A nanobody against ribosomal protein uL14

An isoleucine ends the chain of the large ribosomal subunit protein uL14, the last of three in a row. This hydrophobic tail, a nearby helix and a charged strand-and-turn segment formed the site for a 118-residue nanobody. All structures here were computed, and every verdict on binding came from assessing those models, not from experiment.

Target sequence: MKAINAKVTRALVQGSTLATCDNSGAKLIKIISIKKLKTTKKRMPAAGIGDLFLASVKKGKPEMRKQVVFAVLVRQRKEYRRPDGTRVKFEDNAAVILKDDKGNPKGTLLKGPVAKEAAARWPGVSKIASIII

Starting nanobody: QVQLQESGGGLVQPGGSLRLSCIASGRTSILLSMGWFRQVPGKERTFVSGIALSSDATYYVNSVKGRFTISRDRAKNTVYLQMNSLKPEDTAVYYCAAAERYSFKKYWGQGTQVTVSS

Numbering is sequential along each chain, not by an antibody scheme. Every mutation was in the nanobody, and each variant was compared with the parent sequence, the best design up to that point.

Lys105Asn changed a CDR3 residue that had no steady contact with the target. The variant came out far ahead in the prediction and became the parent sequence. The backbone of Asn105 hydrogen-bonded to target Lys116, while nanobody Ala97 gained contact with target Ile133, and nanobody Trp108 with target Asp84 and Val88. Removing a positive charge near Lys116 may have let the loop settle closer.

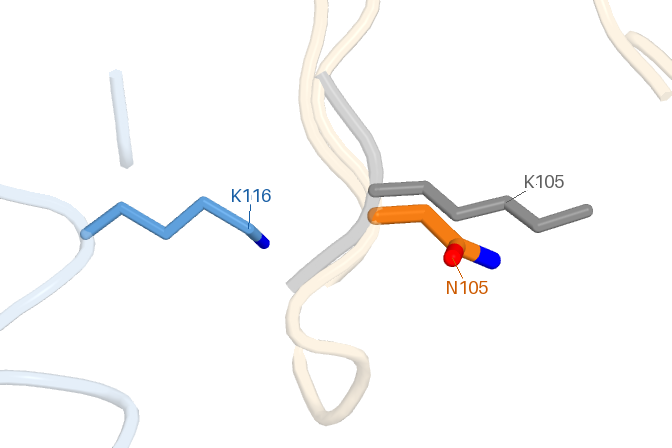
Lys105Asn beside target Lys116, with the old side chain gray, the new one orange and target residues blue. In every panel, a dashed line is a polar contact in that particular model; the text follows the consensus of the predictions, so the two can differ.

Leu32Phe + Ala98Val + Arg101Ala altered a CDR1 leucine resting on target Ser130 and Ile132, an alanine grazing Ile133, and a CDR3 arginine hydrogen-bonded to the target backbone at Ser126, Lys127 and Ala129. The combination was predicted to be strongly deleterious. The nanobody adopted another pose, with Phe32 against target Arg75, Glu91, Asp92 and Pro113, Val98 brushing Ile131, and Ala101 without a steady partner. Losing the arginine's bonds plausibly contributed, though no mutation was isolated.

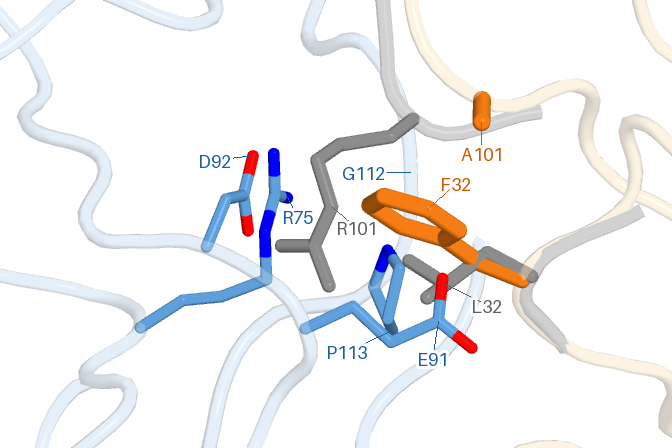
Leu32Phe and Arg101Ala near target Arg75, Glu91, Asp92 and Pro113, with the old binder laid onto the new pose.

Phe104Tyr added a hydroxyl to a CDR3 ring lying against Ala120 of the target helix. It proved neutral in the prediction and was not kept. Tyr104 touched target Ile4 as well as Ala120, but the hydroxyl apparently found no useful partner.

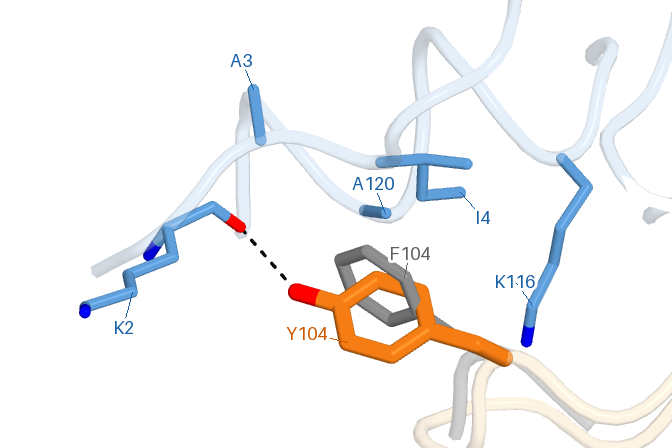
Phe104Tyr with target Ile4, Lys116 and Ala120.

Ser33Lys + Gly50Ser + Phe104Asp replaced that same phenylalanine, a CDR2 glycine grazing target Ile131, and a CDR1 serine that touched Ile131 and hydrogen-bonded to the backbone of Ile132. This variant fell far behind in the prediction. No reliable pose emerged. Placing charges against two largely nonpolar surfaces may have been costly, but the three effects could not be separated.

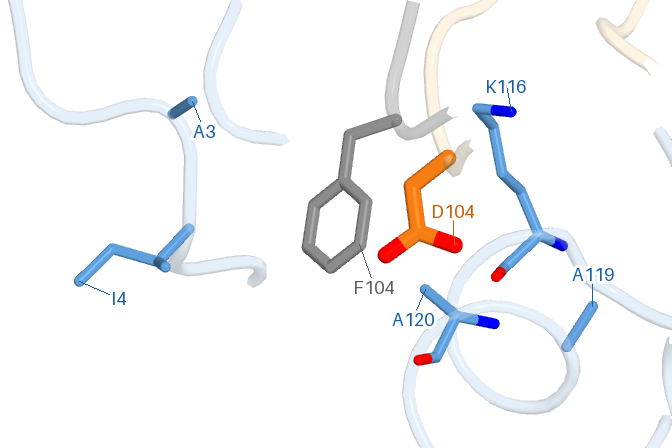
Phe104Asp near target Lys116, Ala119 and Ala120, with the variant laid onto the earlier pose.

Phe104Val put a small branched side chain in place of the ring on target Ala120. The prediction was essentially unchanged, and phenylalanine stayed. Val104 made a backbone hydrogen bond to target Lys116, perhaps offsetting the lost packing. An aromatic ring seemed unnecessary here.

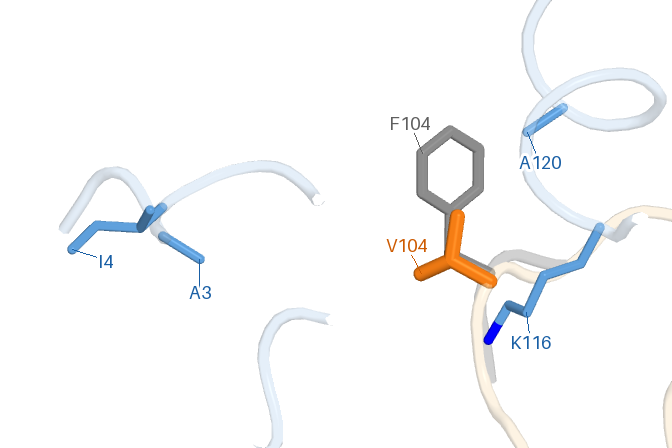
Phe104Val with target Ile4, Lys116 and Ala120.

Gly50Leu introduced a side chain where the nanobody only skimmed target Ile131. The predicted effect was severely deleterious. Leu50 ended up against target Leu54 in a different pose, suggesting that the original arrangement had no room for it.

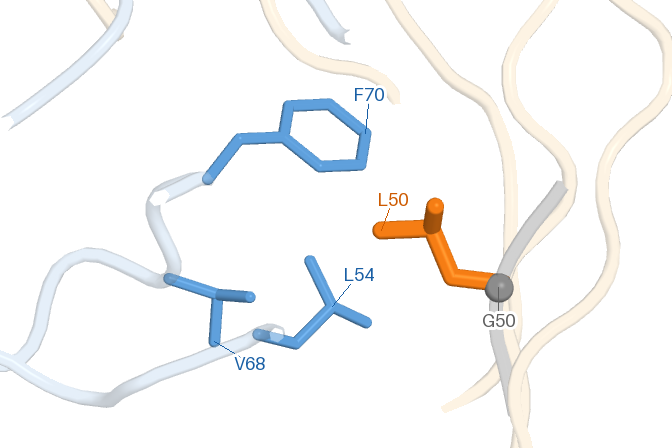
Gly50Leu near target Leu54, Val68 and Phe70, with the old binder laid onto the new pose.

Leu32Asn made polar the residue resting on target Ser130 and Ile132. The variant came out level with the parent sequence in the prediction and was set aside. Asn32 hydrogen-bonded to the backbone of Ser130, while nanobody Arg101 gained contact with Ile132 and lost its bond to target Lys127. These exchanges probably cancelled out.

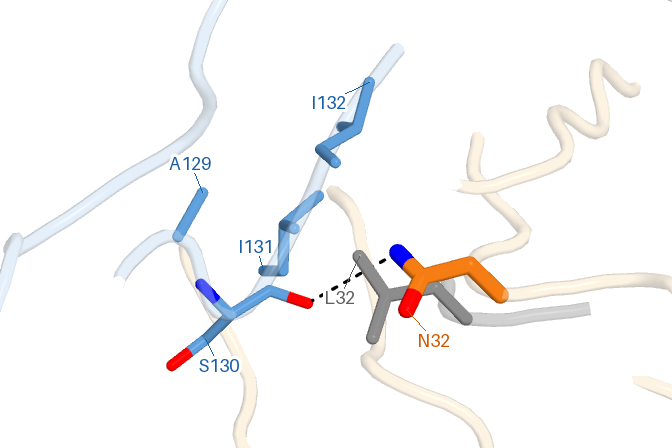
Leu32Asn beside target Ala129, Ser130, Ile131 and Ile132.

Phe104Leu exchanged the ring on target Ala120 for a flexible aliphatic group. It was predicted to be beneficial and was carried forward. Leu104 lay against target Lys116, Glu117 and Ala120 and made a backbone hydrogen bond to Lys116. Valine had made that bond without benefit, so the gain more likely reflected leucine's longer reach and its fit along the helix.

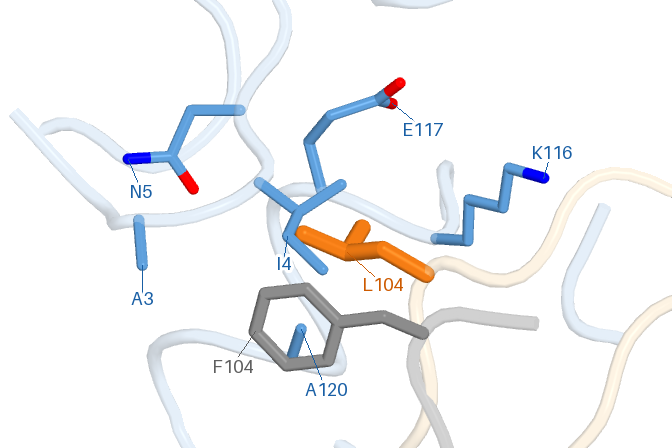
Phe104Leu with target Lys116, Glu117 and Ala120.

Arg101Lys kept the charge of a residue that touched target Ser126 and hydrogen-bonded to the backbone of Ser126 and Ala129. The variant came out behind in the prediction. Lys101 held no steady contact, and nanobody Ala99 and Tyr102 lost their contacts with target Ile132 and Ser126, respectively. Charge alone seemed insufficient, probably because arginine's broad guanidinium group can bridge backbone carbonyls more readily than lysine's amine.

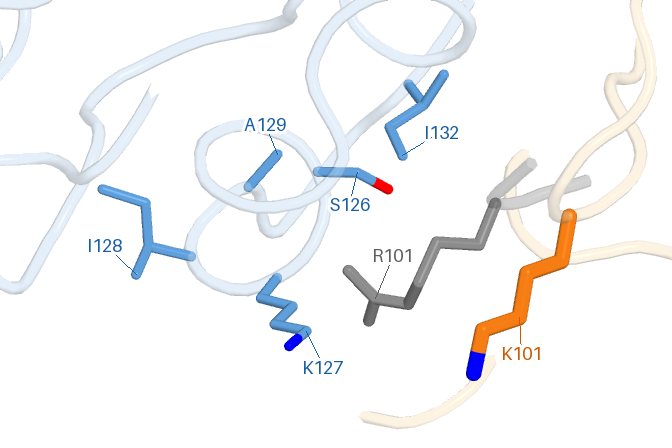
Arg101Lys near target Ser126, Lys127, Ala129 and Ile132.

Gly50Val + Ala52Glu + Leu104Val changed the glycine beside target Ile131, a CDR2 alanine touching Ser130, and the leucine lying along Lys116, Glu117 and Ala120. Predicted binding dropped sharply. The model settled on no convincing pose. Valine at 104 had been tolerated earlier, which cast more suspicion on crowding or charge in CDR2.

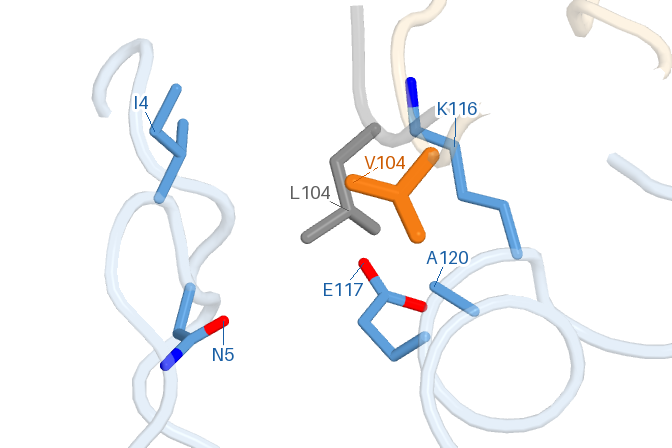
Leu104Val near target Lys116, Glu117 and Ala120, with the variant laid onto the earlier pose.

Ser33Gln lengthened the polar residue that touched target Ile131 and bonded to the backbone of Ile132. This mutation was predicted to be highly deleterious. The complex could not be modelled with confidence, possibly because the longer side chain did not fit among its existing neighbors.

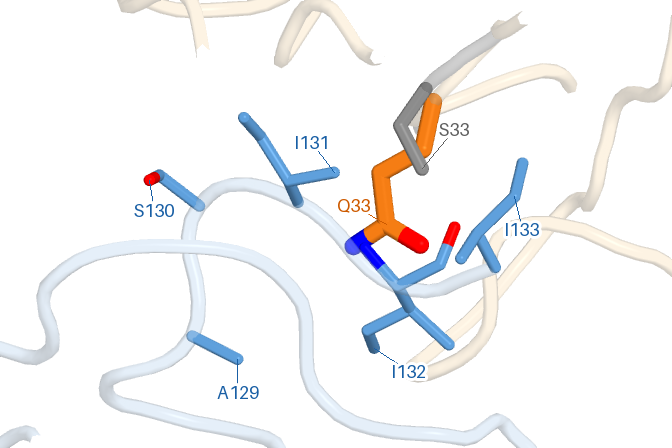
Ser33Gln beside target Ser130, Ile131, Ile132 and Ile133, with the variant laid onto the earlier pose.

Leu32Tyr + Ser33Trp + Ala99Met enlarged three residues at the target's tail: the leucine and alanine touched Ile132, and the serine engaged Ile131 and the Ile132 backbone. The prediction placed the variant far behind. The nanobody moved to another surface, where Tyr32 bonded to the backbone of target Val68 and touched Phe70 and Asp100, Trp33 met Phe70, and Met99 met Val68. The combined bulk probably exceeded the space around the tail.

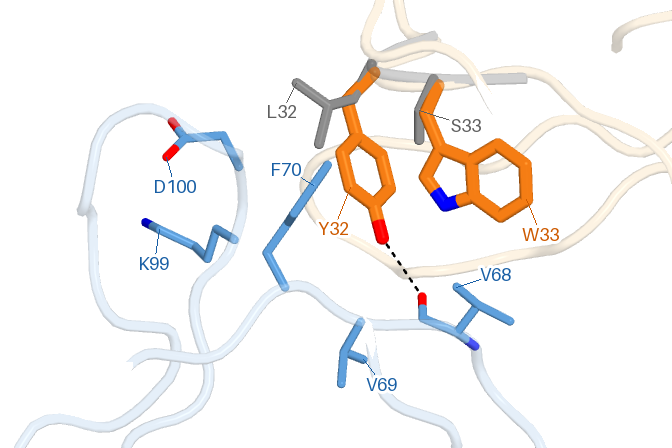
Leu32Tyr and Ser33Trp near target Val68, Phe70 and Asp100, with the old binder laid onto the new pose.

Ser33Gln + Ala99Leu + Lys106Trp changed the same serine at target Ile131 and Ile132, the alanine on Ile132, and a CDR3 lysine touching target Asp84. Together they came out ahead in the prediction, giving a new parent sequence. Gln33 preserved the serine's contacts, Leu99 lay against Ile132, and Trp106 reached Ile133.

The pose also shifted. Nanobody Phe37 left target Val88 and Ile133 for Thr86, nanobody Glu44 formed a salt bridge with target Arg81, and nanobody Leu32 lost Ile132. Since Ser33Gln alone had been strongly deleterious in the prediction, one or both companions apparently made glutamine acceptable, perhaps by reseating the tail against larger hydrophobic groups. Their individual contributions remained unknown.

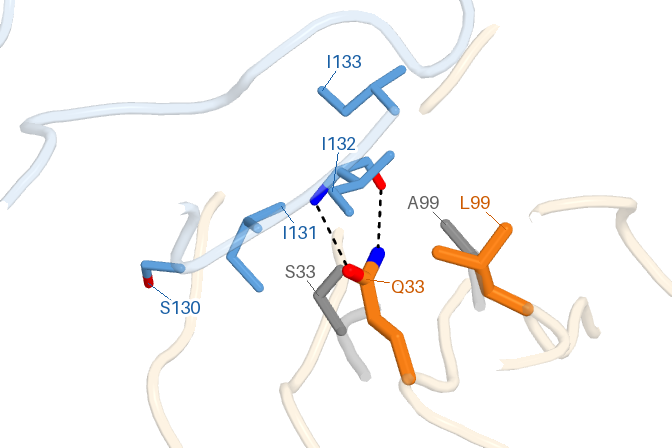
Ser33Gln and Ala99Leu with target Ser130, Ile131, Ile132 and Ile133.

Gln33Val replaced the side chain now touching target Ile131 and bonding to the backbone of Ile132. A large predicted loss followed. No dependable pose was found. Valine has no side-chain hydrogen-bonding group and branches close to the backbone, either of which could have disturbed the fit.

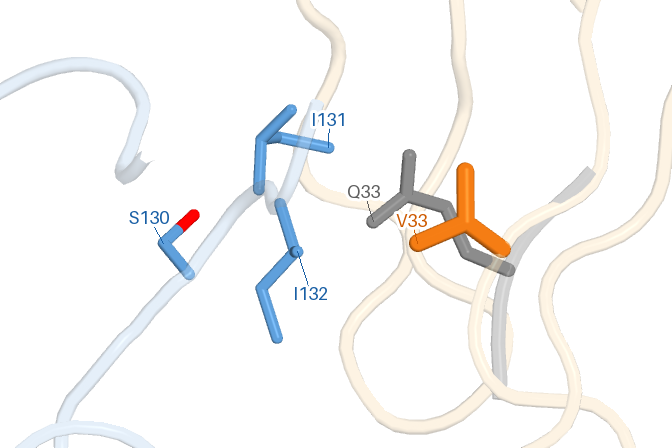
Gln33Val beside target Ser130, Ile131 and Ile132, with the variant laid onto the earlier pose.

Ala57Glu added an acid at a CDR2 position in slight contact with target Ser130 and Ile131. It was predicted to be neutral and was not adopted. Glu57 hydrogen-bonded to Ser130, but at the interface's edge such a bond may merely have replaced one with water.

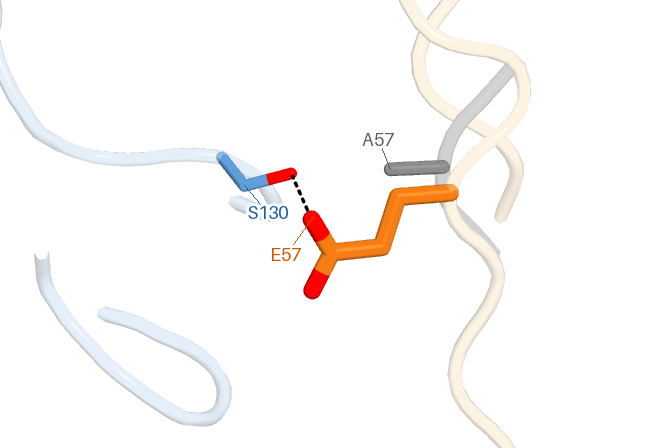
Ala57Glu beside target Ser130.

The best design overall carried Ser33Gln + Ala99Leu + Phe104Leu + Lys105Asn + Lys106Trp. It came out far ahead of the starting nanobody in the prediction, with a confidently modelled interface.

Final nanobody: QVQLQESGGGLVQPGGSLRLSCIASGRTSILLQMGWFRQVPGKERTFVSGIALSSDATYYVNSVKGRFTISRDRAKNTVYLQMNSLKPEDTAVYYCAALERYSLNWYWGQGTQVTVSS

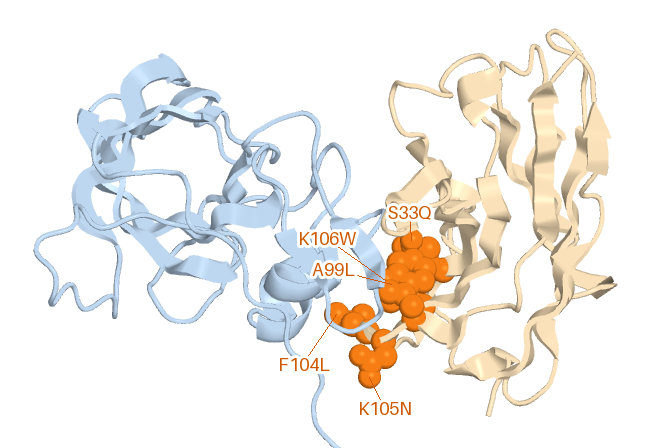
The final complex, with the target pale blue, the nanobody pale orange and the side chains that differ from the start as orange spheres.

For this target, the predictions favored hydrophobic cover for the isoleucine tail together with a hydrogen bond to its backbone. Nanobody Tyr59 covered Ile131 and Ile133, Leu99 covered Ile132, and Phe47 and Trp106 met Ile133. Position 33 suited a polar residue able to bond to Ile132: serine originally, or glutamine when accompanied by Leu99 and Trp106. Along the target helix, the models preferred leucine at 104 and neutral asparagine at 105, both bonding to Lys116. The nanobody framework held the charged segment, with Glu44 pairing with target Arg81 and Arg87, and Arg45 bonding to the backbone at Asp84, Gly85 and Arg87.

The predictions disfavored replacing nanobody Gly50, putting valine at 33, or enlarging 32, 33 and 99 together with bulky groups. Arginine was preferred to lysine at 101, although that comparison preceded the shift in pose and Arg101 was not among the final contacts. New hydrogen bonds to target Ser130, from position 32 or 57, brought no predicted advantage.